# A helical minibinder against a Thermofilum pendens protein

This site asks a binder to cover exposed tyrosine rings while accommodating the charged lysines and arginines beside them, on a surface built from helix, strand and loop. The target is the Metanogen output domain-containing protein of Thermofilum pendens, and the binder is a 78-residue miniprotein. All structures and outcomes here come from computation, and none is confirmed by experiment.

Target sequence: MNASFLGSLLKVLYNRLTLTKGQIALASRLLASEVFGPAPESKLTVIDAASKALSYLGLRAEVSIEKGVLTVSLPCPATECVLREICPVPYFVAASVDLLSGVKCYPVQGGNGTVVSLSDGKCTFKLRVYEV

Starting binder: QSFMERAERNARLLKKHMAIGLAERHVEETMRSSKALQEFMESEEFVKAAKKDRELASAAIDMVEFMEAMGDPQALQQ

Folding the sequences together gives this model.
């Protein structure tokens, strides 16, 4: 995946063509259905579903759950701050977890609307998980 | 059902749940913006309820997606 090209395209769509987080979330649900097919009869765990989505994206990440928050951390090439608000990866993983595990979840946003944080060369995002 | 009809049903479900624990004025304030709703969705009260009720969790998520897809959460006040 050419992350530089995709990031530049998303920035243009966001800045000039009114791309919204809701559109990214809805597109992510459609893509997850295309990639993984219908909801499986035998549901994956939240972690296994998240790992499968990350594997599809070609991303190696650390995944953990604590107090109903799924945290994903991976090495991240430099990206611009605008992409931190509209990065599609958290939305695709959330859609895939919903489909594959049947557990409802949604990206946790920071105070400035960011869905991804960058620190020390790592990209981190969190999903609120409404697990039984 | 249409996108708008689903959003209206989801809003009614969320408001009904919130009214159990909040004054009516605070319910309306929570439903005025995607940010306010997302903050409520992180509250201990909502997390406990949503773990037990997938329809409630789904309604909240759908509502956030609806508000963010409209591009102007303040427009829902008008």
């Amino acid at each position: 995946m050419n992350a530089s090209f995709l990031g530049s395209l998303l920035k243009v769509l966001y800045n000039r063509l009114t791309l919204t987080k809701g559109q990214i979330a809805l597109a992510s649900r459609l893509l997850a259905s295309e990639v993984f097919g219908p909801a499986p009869e035998s549901k994956l765990t939240v972690i296994d579903a998240a790992s499968k989505a990350l594997s599809y994206l070609g991303l190696r990440a650390e995944v953990s759950i604590e107090k109903g928050v799924l945290t994903v951390s991976l090495p991240c090439p430099a990206t611009e701050c605008v992409l931190r608000e509209i990065c599609p990866v958290p939305y695709f993983v959330a859609a895939s977890v919903d489909l594959l595990s049947g557990v409802k979840c949604y990206p946790v946003q920071g105070g400035n609307g960011t869905v991804v944080s960058l620190s020390d060369g790592k990209c981190t995002f969190k999903l609120r998980v409404y697990e039984v | 059902q249409s996108f708008m009809e689903r959003a209206e049903r989801n809003a009614r479900l969320l408001k009904k749940h919130m009214a159990i624990g909040l004054a009516e004025r605070h319910v309306e304030e929570t439903m005025r913006s995607s940010k306010a709703l997302q903050e409520f969705m992180e509250s201990e009260e909502f997390v406990k309820a949503a773990k037990k009720d997938r329809e409630l969790a789904s309604a909240a998520i759908d509502m956030v997606e609806f508000m963010e897809a409209m591009g102007d959460p303040q427009a829902l006040q008008q």

Initially, binder helices 3 and 4 meet the target's Gln109, Arg128 and Tyr130. Helix 5 runs across the target's Lys104, Cys105 and Tyr106 to a helical patch that includes Gly22, Ala25 and Arg29. Each step edits the template, meaning the best design so far, and is judged against it.

## Helix 5 and the Tyr130 flank

Step 1 combines Q38H in helix 3 with I61Y and E65Y in helix 5, and predicted binding is severely impaired. In the template, Gln38 hydrogen-bonds to the target's Gln109, Ile61 lies on its Lys104, Cys105 and Tyr106, and Glu65 forms a salt bridge with its Arg29. The variant has no reliable docking position, so its contacts cannot be read and no single edit can be blamed.

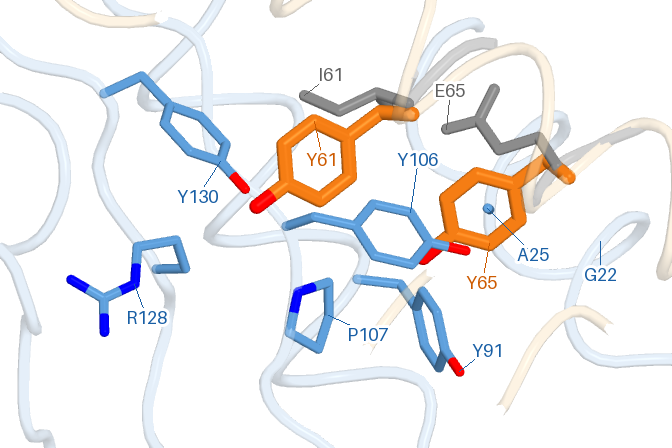
E65Y and I61Y overlaid on the template's pose near target Ala25, Tyr106 and Tyr130, with old side chains gray, new ones orange and target residues blue. Only one of the repeated predictions is pictured each time, with dashes for its possible hydrogen bonds; only those that persist from model to model count as bonds in the text.

Following E42R, A50F and A69E in step 2, the binder is expected to hold far less tightly. Its Glu42 (helix 3) normally pairs with the target's Arg128, while Ala50 (helix 4) rests on the target's Tyr130 and Ala69 (helix 5) on its Gly22. The variant cannot be placed with confidence. Crowding or burial of charge where the alanines sit could contribute.

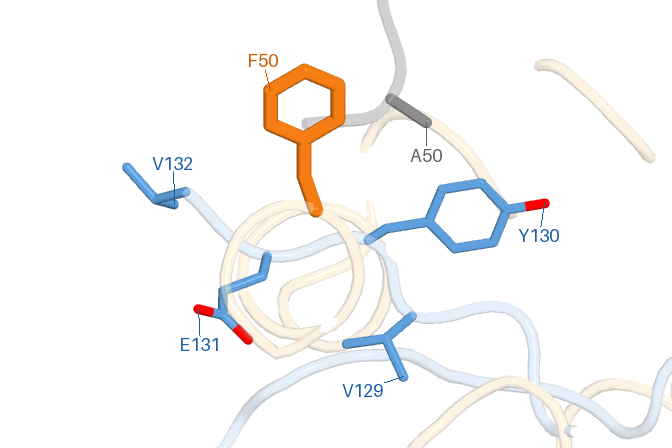
A50F overlaid on the template's pose, beside target Tyr130, Glu131 and Val132.

Step 3 brings A50L and E65I, and the computed outcome is a large loss, with no settled pose. Leucine may need more room than binder Ala50 has against the target's Tyr130. Isoleucine cannot reproduce the salt bridge from binder Glu65 to target Arg29, and its branched side chain is less comfortable in a helix.

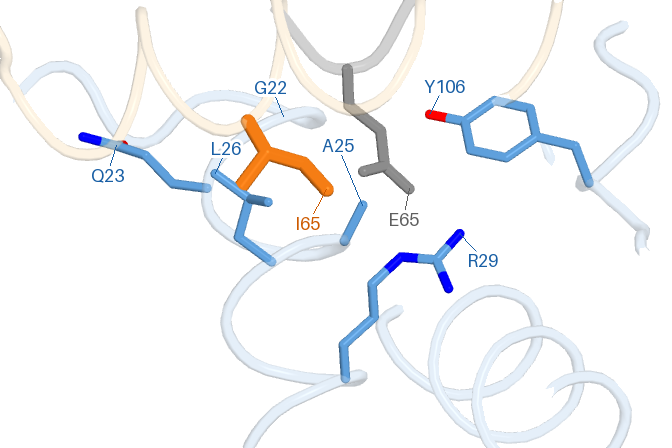
E65I overlaid on the template's pose, near target Ala25, Leu26, Arg29 and Tyr106.

In step 4, with Q38Y, A57F and G71H, predicted affinity falls sharply. The edits replace the binder's hydrogen-bonding Gln38, its helix 5 Ala57 against target Lys104 and Tyr130, and its loop Gly71, which just grazes target Thr20. No dependable pose emerges. All three add rings, and phenylalanine may be hard to fit where a methyl group suffices.

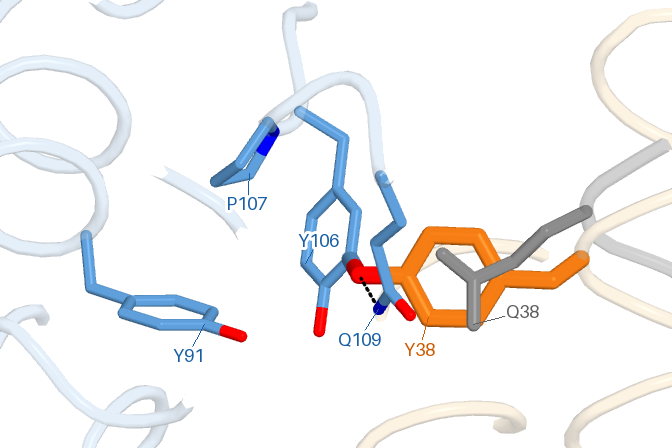
Q38Y with target Tyr91, Tyr106, Pro107 and Gln109.

Step 5 tries Q38K, R54K and E65R, which the prediction finds destabilizing for binding. In the template, helix 5 Arg54 hydrogen-bonds to the backbone of target Gly102, a bond that the shorter lysine might not reach. The variant's placement is uncertain, but arginine at binder position 65 would face a like charge in the target's Arg29.

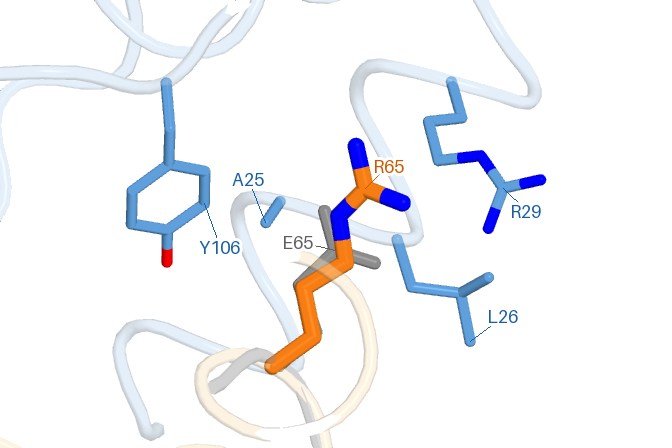
E65R with target Ala25, Leu26, Arg29 and Tyr106.

After step 6, comprising F46V, K51R and E65D, modelled binding is greatly reduced and no pose is trustworthy. Binder Phe46 and Lys51, both in helix 4, normally cover the target's Tyr130, with the lysine also touching Glu131. The two charged positions keep their signs but change shape, and valine gives up an aromatic ring, so poorer fit is a reasonable suspicion.

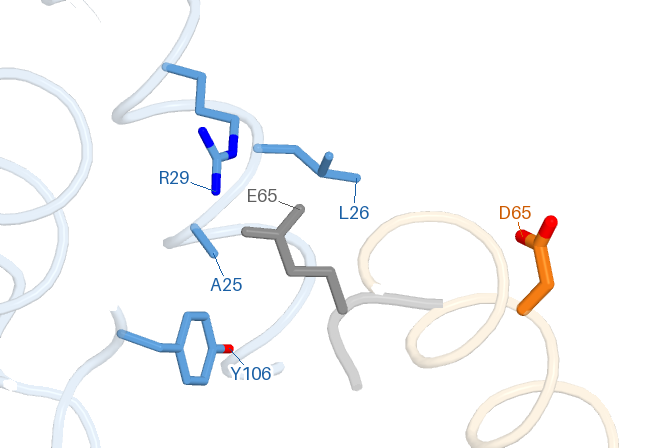
E65D overlaid on the template's pose, near target Ala25, Arg29 and Tyr106.

Step 7 makes R54L, V64T and E65Y, all in helix 5, and predicted binding is badly impaired. Leucine cannot form the side-chain hydrogen bond that Arg54 offers the target's Gly102, threonine puts a hydroxyl where Val64 meets the target's Tyr106, and tyrosine removes the charge facing its Arg29. Without a credible pose, these costs cannot be separated.

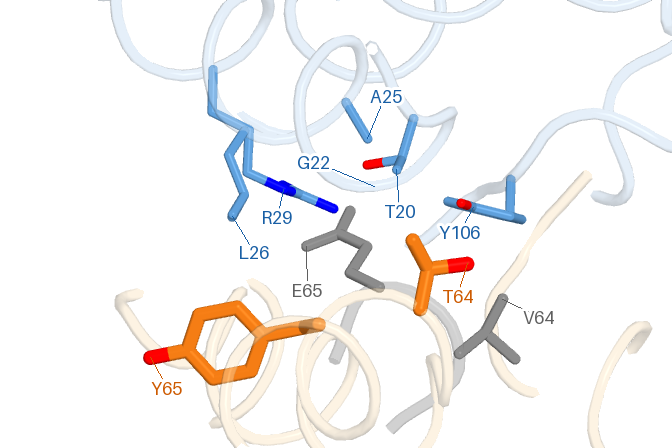
E65Y and V64T overlaid on the template's pose, near target Ala25, Arg29 and Tyr106.

With A50L, S58M and V64F in step 8, the binder is expected to bind much more weakly. Its Ala50, Ser58 (helix 5) and Val64 sit against the target's Tyr130, Lys104 and Tyr106, respectively. All three grow, and the variant finds no clear placement. Extra hydrophobic bulk may hold the helices away from a surface they already touch.

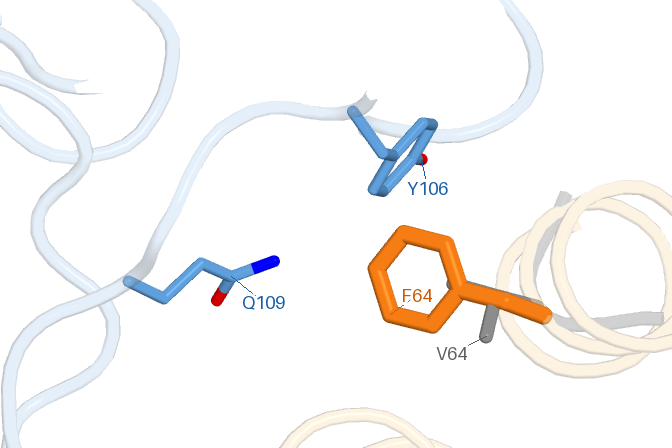
V64F overlaid on the template's pose, beside target Tyr106 and Gln109.

## Helix 4 and the binder's scaffold

Step 9 pairs N10L with V47I, and the predicted outcome is a large improvement. Binder position 10, in helix 1, has no persistent target contact before or after. In helix 4, Ile47 leans on the target's Arg128 just as Val47 does, so the contacts do not explain the gain. Leucine favors helices more than asparagine does and might steady the fold, while isoleucine might fit the arginine's aliphatic stem better. Both edits enter the template.

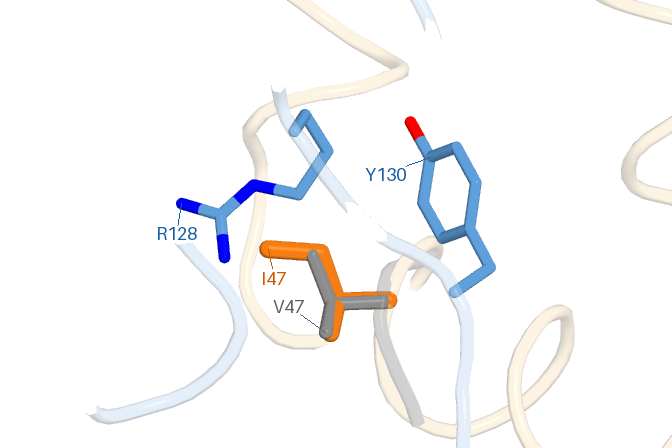
V47I with target Arg128 and Tyr130.

For step 10, with R54L, E65W and G71N, predicted affinity drops steeply. In this template, Arg54 only brushes the target's Gly102 and Lys104, and Gly71 has no lasting contact. Binder Glu65 is more involved, lying against target Ala25, Arg29 and Tyr106 and retaining its salt bridge. Tryptophan may fit poorly there, though no reliable pose is available to check.

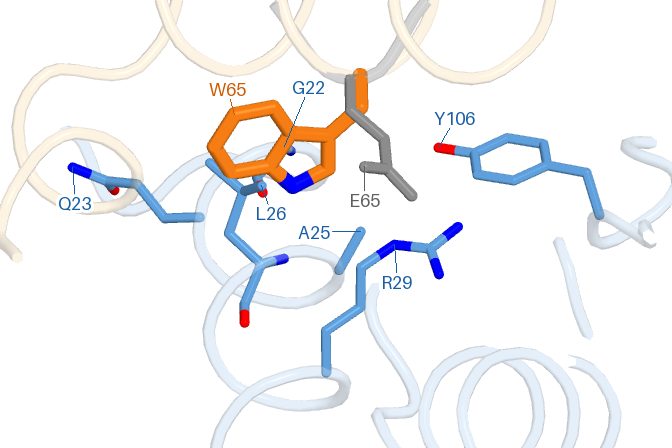
E65W overlaid on the template's pose, near target Ala25, Leu26, Arg29 and Tyr106.

Step 11, F46I with S58Q, is computed to be strongly destabilizing for binding and leaves the docking unresolved. Isoleucine lacks the flat face that binder Phe46 offers the target's Tyr130, as does the valine in step 6. Glutamine also lengthens binder Ser58 where it already meets the target's Lys104. Either could be responsible.

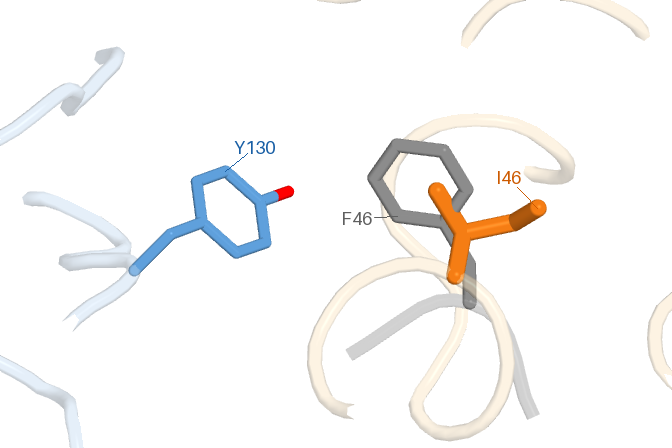
F46I overlaid on the template's pose, beside target Tyr130.

After F46Y, E65W and A69P in step 12, modelled binding is much reduced, with no convincing pose. The binder gains a hydroxyl on the ring next to target Tyr130 and loses the acid paired with target Arg29. Proline, which lacks a backbone amide hydrogen, may also distort helix 5 where Ala69 meets the target's Gly22.

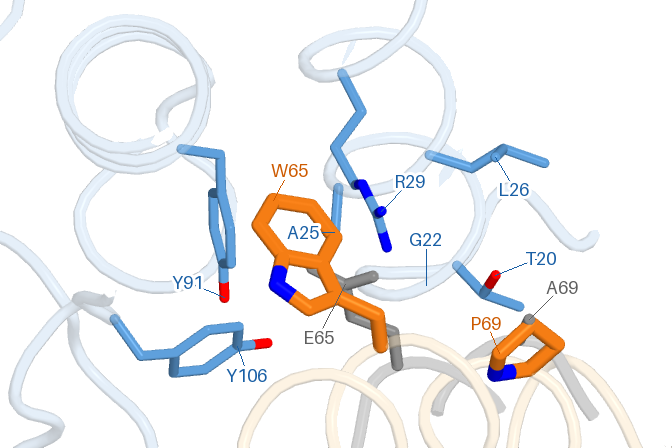
E65W and A69P with target Gly22, Ala25, Leu26, Arg29 and Tyr106.

## The Tyr106 strand and the Gly22–Arg29 helix

Step 13 introduces K35R and I61M, and predicted binding is heavily impaired. In helix 3, Lys35 only skims the target's Gly111, whereas Arg35 hydrogen-bonds to the backbone of its Gln109 and Gly110. Binder Met61 keeps the partners of Ile61, target Lys104, Cys105 and Tyr106. However, binder Ser58 loses its packing on Lys104, and Glu65 its packing on Tyr106. Helix 5 may be seated slightly differently, at a cost the new hydrogen bonds do not repay.

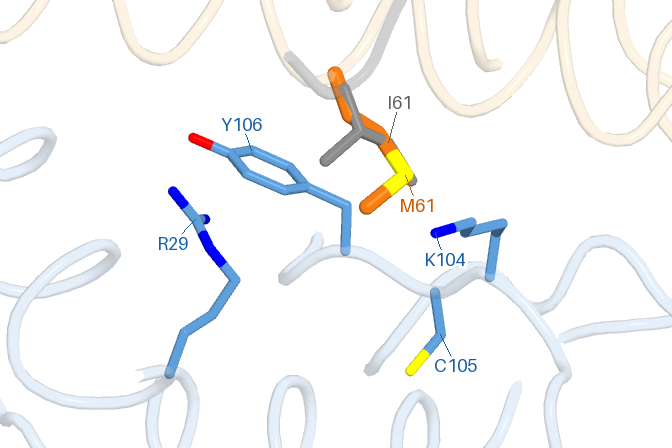
I61M with target Arg29, Lys104, Cys105 and Tyr106.

Following F46Y and E65D in step 14, far weaker binding is expected, and the pose is indeterminate. Both edits look conservative. Still, the added hydroxyl may lack a partner beside the target's Tyr130, and aspartate has less reach toward its Arg29 and less surface for its Ala25 and Tyr106.

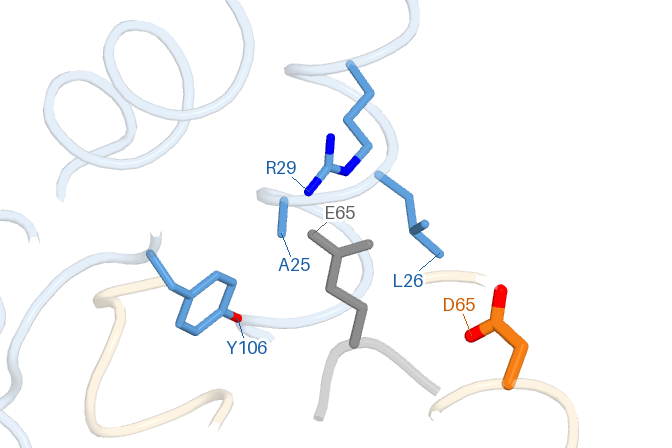
E65D overlaid on the template's pose, near target Ala25, Leu26, Arg29 and Tyr106.

Step 15 combines E42R, E65Y and A69L, and the predicted outcome is an improvement. The binder gives up the salt bridges from Glu42 to target Arg128 and from Glu65 to target Arg29, and its new Arg42 merely grazes target Tyr106. In exchange, Tyr65 lies against the target's Ala25, Arg29 and Tyr91, while Leu69 extends from Gly22 onto its Gln23 and Leu26.

Elsewhere, binder Met41 picks up target Tyr106, Lys51 reaches Val132, and Ile61 reaches Tyr130. Binder Val64 loses its packing on target Tyr106, and Glu68 its hydrogen bond to that residue. Broader nonpolar contact plausibly outweighs the lost polar pairs. E65Y and E42R also appear in earlier losing variants, so their value may depend on the accompanying edits. All three edits join the template.

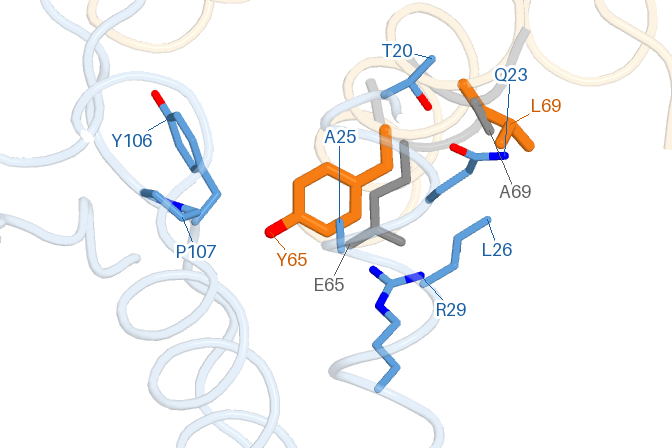
E65Y and A69L with target Gln23, Ala25, Leu26, Arg29 and Tyr106.

In step 16, with M41K, S58D and Y65E, predicted affinity goes down sharply and no secure pose remains. Lysine puts a charge where helix 3 Met41 touches the target's Tyr106, although that position's hydrogen bond to target Tyr130 uses backbone and could survive. Glutamate removes the binder ring facing target Tyr91. The binder's new acids might be expected to suit target Lys104 and Arg29, but they do not rescue this combination.

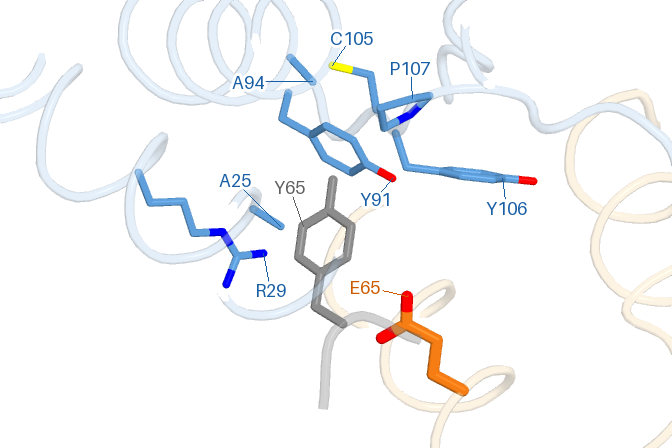
Y65E overlaid on the template's pose, near target Ala25, Arg29, Tyr91 and Tyr106.

Step 17, made of K51R, I61V and L69A, is modelled as strongly destabilizing for binding. Binder Arg51 trades packing on target Tyr130, Glu131 and Val132 for a hydrogen bond to the Glu131 backbone. Val61 no longer reaches the target's Cys105, Ala69 abandons its Gln23 and Leu26, and binder Ala57 slips off its Lys104.

There are gains too: binder Gln38 touches target Tyr106, Met41 packs against Tyr130, and Tyr65 hydrogen-bonds to the Cys105 backbone. These apparently cannot offset the thinner packing at the edited positions.

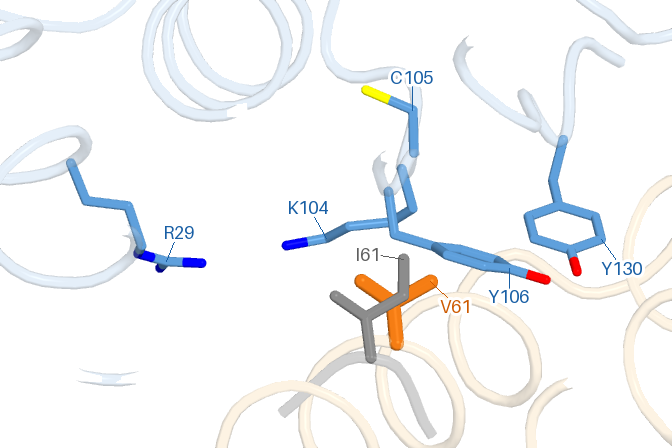
I61V with target Lys104, Cys105, Tyr106 and Tyr130.

After K35T, I61W and E68Q in step 18, computed binding is greatly reduced and the docking is uncertain. Binder Lys35 has little contact to lose, but tryptophan may overfill the place of Ile61 on the target's Lys104–Tyr106 stretch and Tyr130. In helix 5, Glu68 touches target Lys21 and hydrogen-bonds to target Thr20 and Gln109. Glutamine could keep such bonds but loses the charge that complements the lysine.

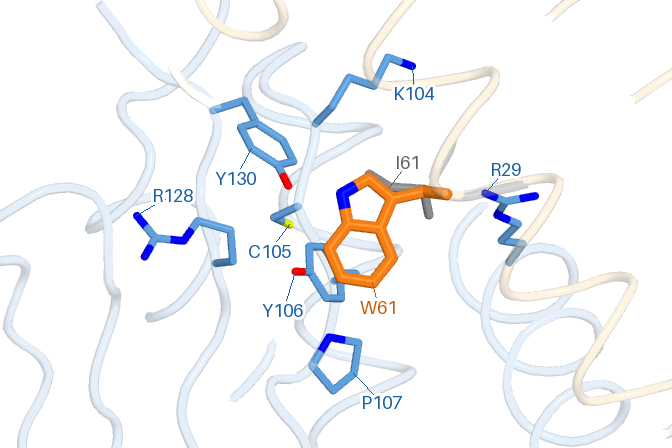
I61W overlaid on the template's pose, among target Lys104, Cys105, Tyr106 and Tyr130.

## The interface as a whole

The best design is the step 15 variant, carrying N10L, E42R, V47I, E65Y and A69L. It is predicted to bind far better than the starting design, with a confidently modelled interface.

Final binder: QSFMERAERLARLLKKHMAIGLAERHVEETMRSSKALQEFMRSEEFIKAAKKDRELASAAIDMVYFMELMGDPQALQQ

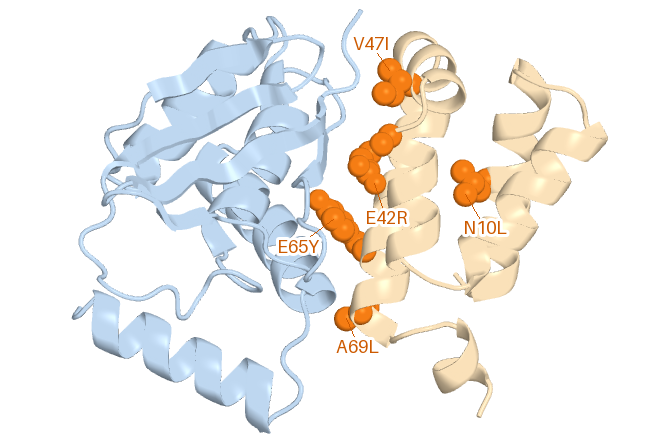
The whole final complex, with the target pale blue, the binder pale orange and side chains that differ from the start as orange spheres.

The predictions favor close packing around the target's Tyr106 and Tyr130. On the binder, that means isoleucine at 61, methionine at 41, phenylalanine at 46, the long stem of lysine at 51, and small side chains at 50, 57 and 58. Leu10 and Ile47 are favored as a pair, for reasons the contacts leave open.

Against the target's Gly22–Arg29 helix, the favored arrangement is an aromatic Tyr65 with an aliphatic Leu69, tested together with Arg42. Polar anchors remain alongside: binder Asp62 forms a salt bridge with target Arg29, and Glu68 hydrogen-bonds to target Thr20 and Gln109.

The predictions argue against enlarging the binder's small contact residues, replacing Phe46 or Ile61 even conservatively, and trading packing for extra hydrogen bonds. Since every step changes several residues, these preferences describe combinations more securely than single positions.